The target is a bacterial PTS EIIA type-2 domain-containing protein.

Target sequence: MKIADFLSKDCIKIGLTSKSKKDVLEEMVDVLAAAGKIKDKKKVLEALMEREELGSTGIGQGVAIPHGKTDEVGEIVAAFGLSKDGVGFDTLDGDPVNIFFLLLAPHNASGIHLKSLAKISGLLKDKYFRKALSGCHKAEDVLGVISSEEKLKT

Starting nanobody, numbered sequentially along the chain: EVQLVESGGGLVQPGGSLRLSCAASGFTFEDRTMSWVRQAPGKGLEWIGRIHDFGLAQYNPSLKSLVTISRDNSKNTLYLQMNSLRAEDTATYYCATPYVGFGGNVLAYWGQGTTVTVSS

Predicted starting complex, target first:
């Protein structure tokens, strides 16, 4: 599978303004709702926060991969966000997070959900990929950077 | 009830390898970040590393070259592979997982531990 199969440009926000974990997750859920991907924002936020309580998805080096399972989506859906100032996200290294890759899956897609998260986390290990993402100014740039990185890592 | 049971400890010669297992029950293992911690005799706890639900592992930098953490969600089992073992790796090894409601950074549930002795 390719990341562009579940990440639309309408679900990419460059310039997240939130300053806390809950607020940034709400901001990204709002992006998904505005793009028509979800209806019940509170239910989706609840799923994301419940997952955070089982071990922060802040993986260090300015990256978080928030995720959750919810039947508010019928298929895997992603959102991408950049924060210039960074957000405290309870990361292992204590650093703020600038890059957010959010993933939702229905409960019956748990295997594909985990495989997609593993792929995304693998790409985000590369510091040059993270730098390229941080330099994007519009959603099409983000998708282009991701597509190029997928091609190199396959 | 959350239960974590470590196994695979024992006596090993210096330079040897050992794989520890942690059998988990009482929670949805595939959703949870899991950790390994060790305690040498007479010493404090030393964090080894953790592995996310999606398979990314993060390690104590001082141990990164000696250990590999993996998980098998189909068996509800966490693994610690240790290589090139030295006498200073003698310790009780614990698996642990975060407590719900604390932001996920507190290791609240622990197993009983399995003892590894590195000695000729």
């Amino acid at each position: 599978m390719k990341i562009a199969d579940f990440l639309s440009k309408d679900c990419i926000k460059i310039g997240l303004t939130s300053k806390s974990k809950k607020d940034v997750l709400e901001e990204m859920v709002d992006v998904l709702a505005a793009a028509g991907k979800i209806k019940d924002k509170k239910k989706v936020l609840e799923a994301l926060m419940e997952r955070e309580e089982l071990g922060s998805t802040g993986i260090g080096q300015g990256v978080a991969i928030p995720h959750g399972k919810t039947d508010e989506v019928g298929e895997i859906v992603a959102a991408f966000g950049l924060s210039k100032d960074g957000v405290g996200f309870d990361t292992l290294d204590g650093d703020p997070v600038n890059i957010f890759f959010l993933l939702l899956a229905p409960h019956n897609a748990s295997g594909i959900h985990l495989k997609s998260l593993a792929k995304i986390s693998g790409l985000l290990k590369d510091k040059y990929f993270r730098k390229a993402l941080s330099g994007c100014h519009k959603a099409e740039d983000v998708l282009g950077v991701i597509s190029s990185e997928e091609k190199l890592k396959t | 009830e959350v239960q974590l049971v470590e196994s695979g400890g024992g006596l090993v010669q210096p330079g040897g390898s050992l794989r520890l297992s942690c059998a988990a029950s009482g929670f949805t293992f595939e959703d949870r970040t899991m950790s390994w911690v060790r305690q040498a005799p007479g010493k404090g706890l030393e964090w080894i590393g953790r592995i996310h639900d999606f398979g990314l592992a993060q390690y104590n930098p001082s141990l990164k070259s000696l250990v590999t953490i993996s998980r098998d969600n189909s068996k509800n089992t966490l693994y610690l592979q240790m290589n090139s073992l030295r006498a200073e790796d003698t310790a009780t090894y614990y698996c642990a997982t975060p407590y719900v409601g604390f932001g996920g950074n507190v290791l609240a549930y622990w197993g009983q531990g399995t003892t590894v002795t590195v000695s000729s």

All structures and binding outcomes described here are computational predictions, and none has been measured.

Trial 1 makes two changes to the starting binder, p.Phe54Gln in CDR2 and p.Gly103Asn in CDR3. Phe54 rests against target Ile59, Ile65, His67, Leu117 and Ser121, and the Gly103 backbone hydrogen-bonds to target Glu53. The pair is predicted to impair binding severely. The variant cannot be placed reliably on the target. Replacing an aromatic ring with a polar amide on a largely hydrophobic patch is a plausible cause, although the two changes are not separated.

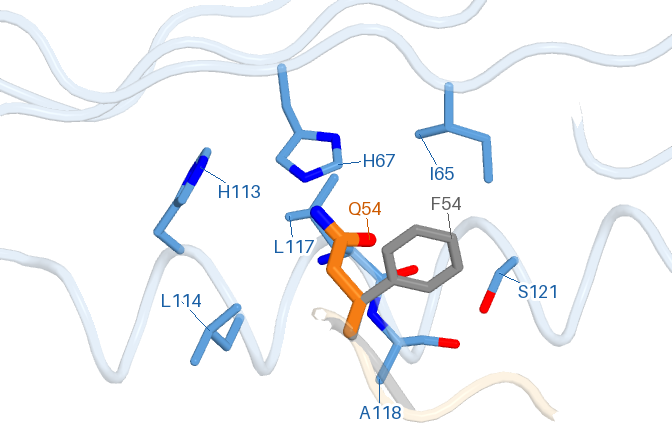
Binder p.Phe54Gln, overlaid on the earlier pose near target His67, Leu117 and Ser121, with the old side chain gray, the new one orange and target residues blue. These views use one predicted model apiece and draw its polar contacts as dashes; only those that persist from model to model count as bonds in the text.

Trial 2 introduces p.Val100Gly in CDR3, where valine only grazes target Glu53 and Leu54. Computed binding goes up sharply, and this variant becomes the template, the design on which further changes are made. Gly100 forms a backbone-to-backbone hydrogen bond with target Glu53, replacing the bonds from binder Gly101 and Phe102, and binder Tyr99 settles against target Leu54. Removing the branched side chain probably lets the loop fit this helical surface better.

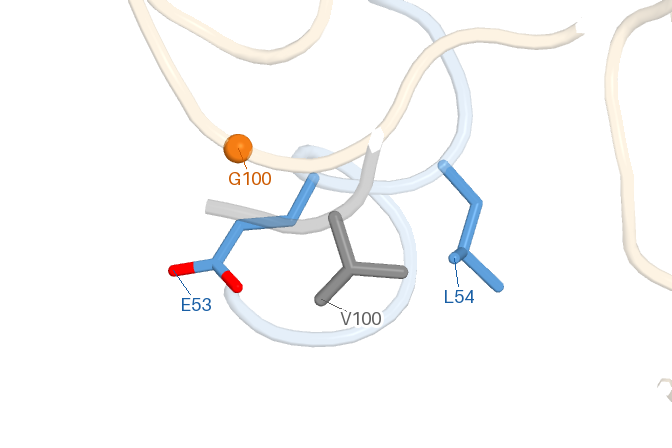
Binder p.Val100Gly beside target Glu53 and Leu54.

Trial 3 tests p.His52Leu in CDR2, where histidine lies against target Ile59. Predicted binding is improved, and Leu52 joins the template. The leucine makes only marginal contact with target Arg51, Ser56, Thr57 and Ile59, but its neighbours adjust: binder Thr33 meets target Gly55, binder Arg50 hydrogen-bonds to the target Ser56 backbone, and binder Phe54 trades target Ile65 for Leu114. A nonpolar residue may suit this partly enclosed site better than a polar ring.

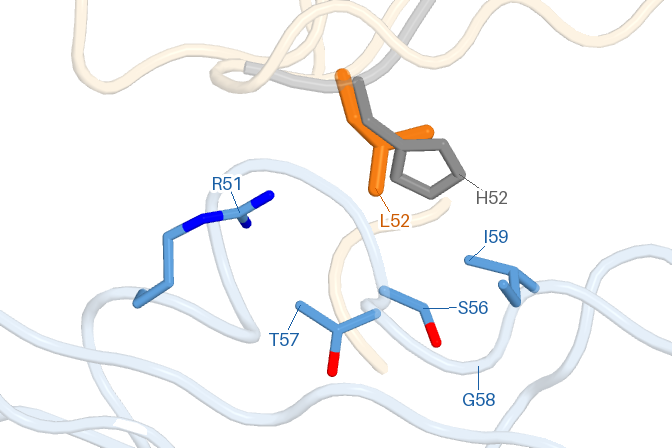
Binder p.His52Leu among target Arg51, Ser56, Thr57 and Ile59.

Trial 4 applies p.Gly100Val to the glycine whose backbone bonds to that of target Glu53. The predicted effect is strongly negative, and the template keeps Gly100. Valine loses the hydrogen bond and merely brushes target Glu53 and Leu54. This mirrors trial 2 and suggests that the loop benefits from glycine's small size or backbone freedom.

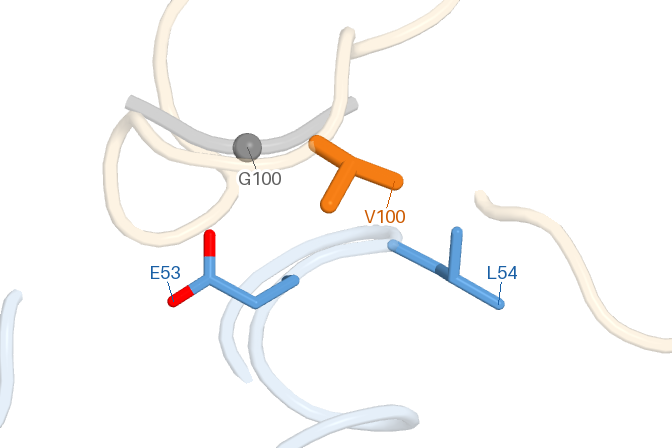
Binder p.Gly100Val beside target Glu53 and Leu54.

Trial 5 makes p.Asp53Thr in CDR2. Binder Asp53 forms a salt bridge with target Arg51, hydrogen-bonds to target His67 and lies against both His67 and target Leu114. Predicted binding is greatly reduced, so the change is dropped. No dependable bound arrangement emerges. Threonine is neutral and branched, and probably cannot replace a carboxylate that engages the arginine and histidine together.

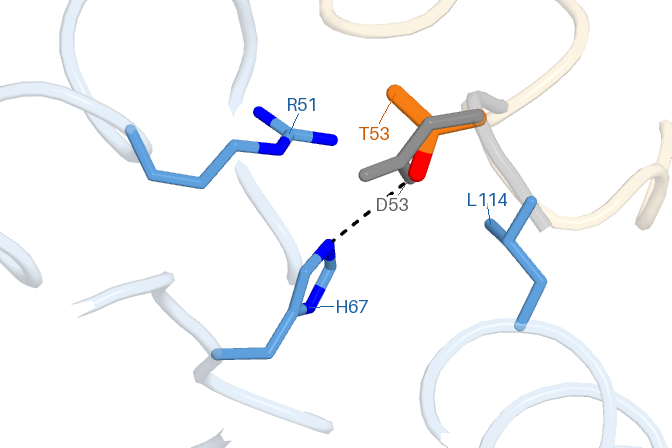
Binder p.Asp53Thr with target Arg51, His67 and Leu114.

Trial 6 tests p.Leu52Phe, replacing a leucine in light contact with target Arg51, Ser56, Thr57 and Ile59. Predicted binding is essentially unchanged, and Leu52 stays. The ring leans on target Ile59, but hydrogen bonds from binder Thr33 and Arg50 to the backbone of target Leu54 and Ser56, respectively, disappear. The gains and losses may cancel.

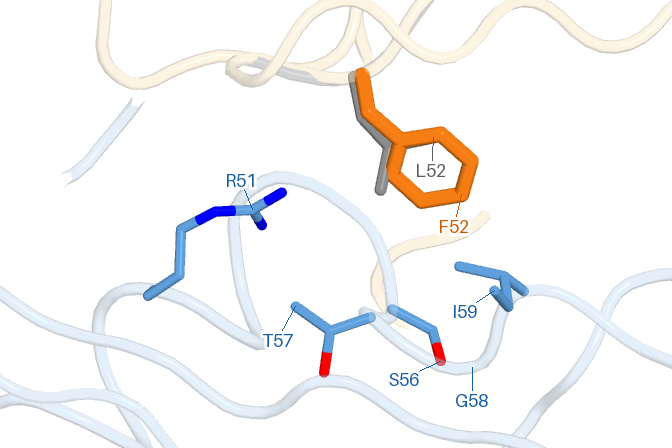
Binder p.Leu52Phe among target Arg51, Ser56, Gly58 and Ile59.

Trial 7 combines p.Tyr99Phe and p.Gly100Lys. In the template, Tyr99 rests on target Leu54 and Gly100 bonds to the target Glu53 backbone. Computed binding goes down steeply, and neither change is kept. Both new residues scarcely reach the target, and hydrogen bonding to target Glu53 shifts to the backbone of binder residues 101 to 103. The same pattern accompanies Val100, which points to the side chain at position 100, although loss of the tyrosine hydroxyl may contribute.

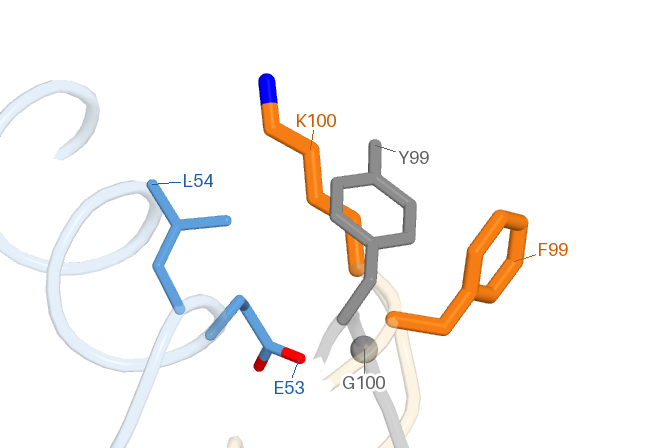
Binder p.Gly100Lys and p.Tyr99Phe beside target Glu53 and Leu54.

Trial 8 pairs p.Asp31Glu with p.Thr33Tyr in CDR1. Asp31 forms a salt bridge with target Lys69, while Thr33 hydrogen-bonds to target Arg51 and the Leu54 backbone and sits against target Gly55. The predicted effect is large and negative, leaving the template as it is. Glu31 preserves the salt bridge. Tyr33 spreads over target Arg51, Gly55 and Ser56 but gives up the Leu54 bonds, and binder Arg50 loses its bonds to the backbone of target Ser56 and Gly58. The bulky ring may crowd this target loop, though its effect is not isolated.

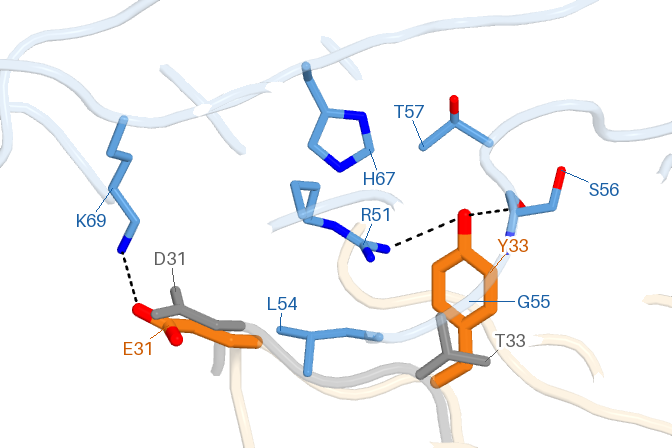
Binder p.Thr33Tyr and p.Asp31Glu with target Arg51, Leu54, Gly55, Ser56 and Lys69.

Trial 9 makes p.Thr33Val alone, at the threonine that engages target Arg51, Leu54 and Gly55. Computed binding stays about level, and the template retains Thr33. Valine nestles against target Leu54 and Gly55 without the threonine's hydrogen bonds. Because the two residues are similar in shape, a compact fit may matter more here than the hydroxyl does.

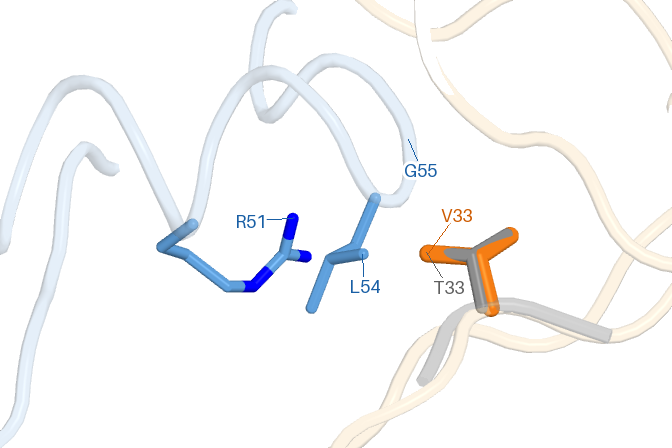
Binder p.Thr33Val with target Arg51, Leu54 and Gly55.

Trial 10 combines p.Asp31Asn, at the salt bridge to target Lys69, with p.Thr33Asp, at the contact with target Arg51, Leu54 and Gly55. Together they are predicted to impair binding greatly and are set aside. Asn31 keeps only a hydrogen bond to Lys69, while Asp33 gains a salt bridge to Arg51. The cost could come from removing the charge at position 31, from confining a new carboxylate near binder Asp53, or from both.

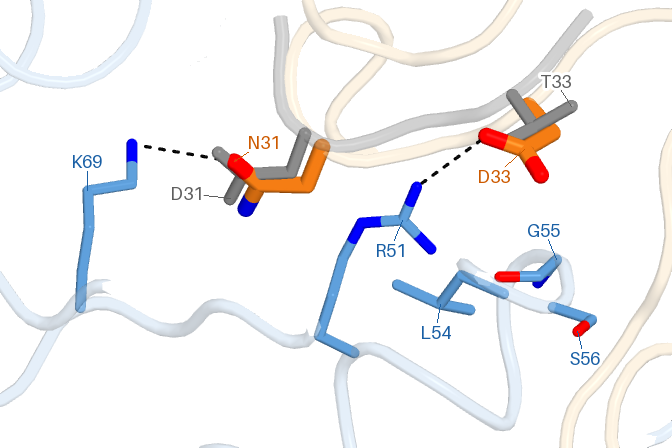
Binder p.Thr33Asp and p.Asp31Asn with target Arg51, Leu54, Gly55 and Lys69.

Trial 11 introduces p.Asp53His at the aspartate that contacts target Arg51, His67 and Leu114. Predicted binding is much reduced, and the template is unaltered. Histidine hydrogen-bonds to Arg51 and His67 but makes no salt bridge, and binder Glu30 loses its links to target Lys69 and Ser110. Taken with the threonine variant, this suggests that hydrogen-bonding ability cannot substitute for negative charge here.

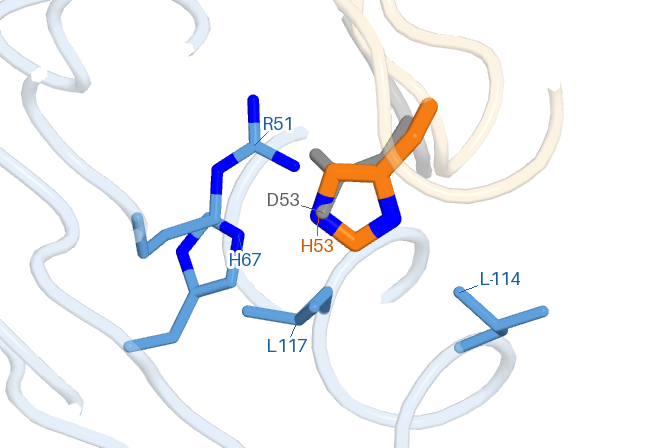
Binder p.Asp53His with target Arg51, His67, Leu114 and Leu117.

Trial 12 pairs p.Asp53Glu with p.Tyr99Gly. The aspartate engages target Arg51, His67 and Leu114, and the tyrosine lies on target Leu54. The predicted effect is positive, and both changes enter the template. Binder Glu53 reproduces the aspartate's contacts, whereas Gly99 has no persistent partner. Binder Phe54 now reaches target Ala118, and the binder Gly101 backbone bonds to target Glu53. A longer acidic side chain or a more flexible CDR3 could underlie the gain, but neither can be credited alone.

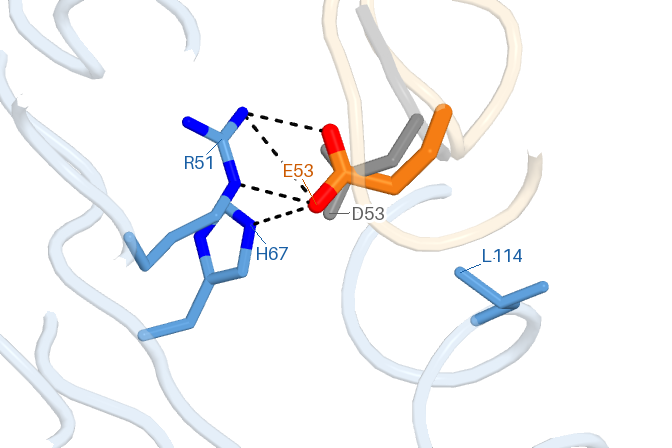
Binder p.Asp53Glu with target Arg51, His67 and Leu114.

Trial 13 tests p.Leu52Asp, where leucine skims target Arg51, Ser56 and Ile59. Computed binding goes down by a wide margin, so leucine remains. The variant has no trustworthy position on the target. Although the leucine makes little direct contact, its site may be too sheltered from water to accept a charge, especially next to binder Glu53.

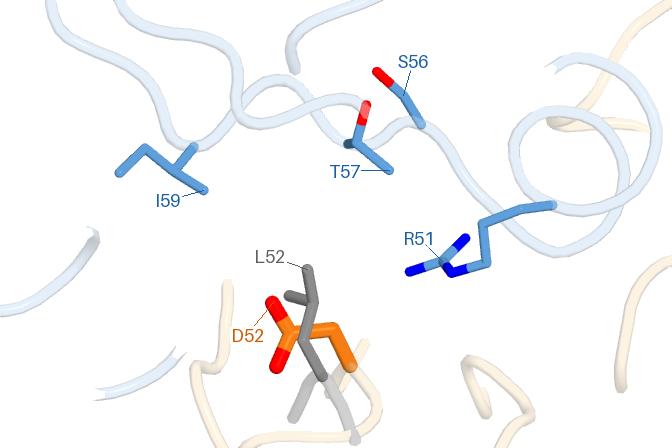
Binder p.Leu52Asp among target Arg51, Ser56, Thr57 and Ile59.

Trial 14 combines p.Glu53Met and p.Gly100Val. Binder Glu53 pairs with target Arg51 and touches target His67 and Leu114, while Gly100 in this template only just meets target Glu53. Predicted binding is severely reduced, and neither change is carried forward. The modelled complex is too uncertain to assign contacts. Earlier single changes suggest that both losing the carboxylate and adding the valine are costly, but their shares here are unknown.

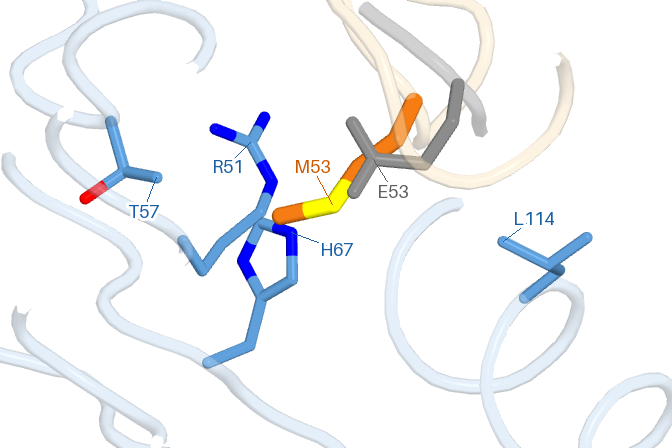
Binder p.Glu53Met, overlaid on the earlier pose near target Arg51, Thr57, His67 and Leu114.

Trial 15 makes p.Leu52Phe in the template carrying Glu53 and Gly99, where leucine lightly contacts target Arg51, Ser56 and Ile59. The predicted effect is roughly neutral, and Leu52 is retained. Phenylalanine lies against target Ser56, Thr57 and Ile59, while binder Thr33 loses its bond to target Arg51 and binder Glu53 sits less closely on target His67. Added packing again seems to be offset by disturbance nearby.

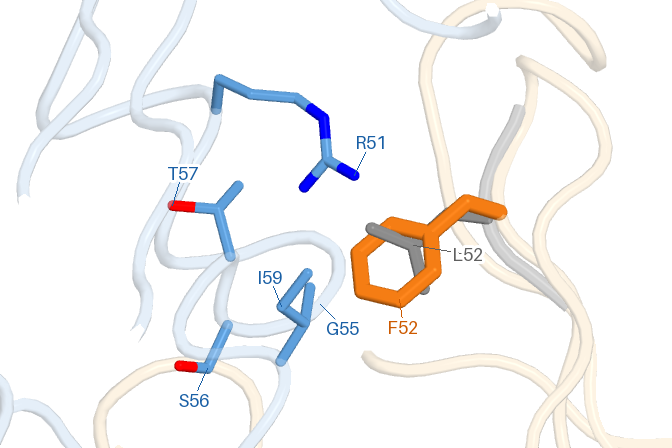
Binder p.Leu52Phe among target Arg51, Ser56, Thr57 and Ile59.

The best design overall comes from trial 12. It carries p.His52Leu, p.Asp53Glu, p.Tyr99Gly and p.Val100Gly, has a confidently modelled interface, and is predicted to bind far better than the starting nanobody.

Final sequence: EVQLVESGGGLVQPGGSLRLSCAASGFTFEDRTMSWVRQAPGKGLEWIGRILEFGLAQYNPSLKSLVTISRDNSKNTLYLQMNSLRAEDTATYYCATPGGGFGGNVLAYWGQGTTVTVSS

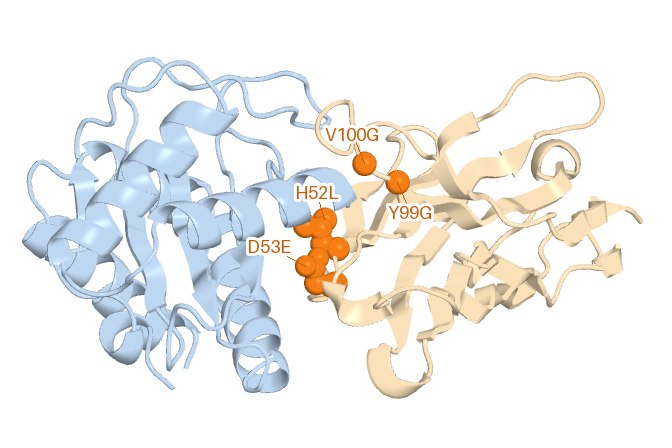
The whole final complex, with the target pale blue, the binder pale orange and the side chains that differ from the start as orange spheres.

The predictions favor a binder with a carboxylate at position 53, facing target Arg51 and His67, flanked by hydrophobic residues. Leucine and phenylalanine serve about equally at 52, and Phe54 covers the target helix bearing Leu114, Leu117, Ala118 and Ser121. In CDR3 they favor glycine at 100, with the loop backbone meeting target Glu53, while an aromatic residue at 99 appears dispensable. In CDR1, a compact threonine or valine suits position 33, and acidic residues at 30 and 31 pair with target Lys69. Binder Trp47, Arg50, Leu56 and Gln58 complete the interface around target Ile59 and Leu92, and binder Arg32 and Pro98 rest on target Leu54, but none of these is varied.

The clearest things to avoid are a neutral residue at 53, aspartate at 52 and valine at 100. Glutamine at 54, lysine at 100, tyrosine or aspartate at 33 and loss of the charge at 31 are also suspect, although each is seen only alongside another change.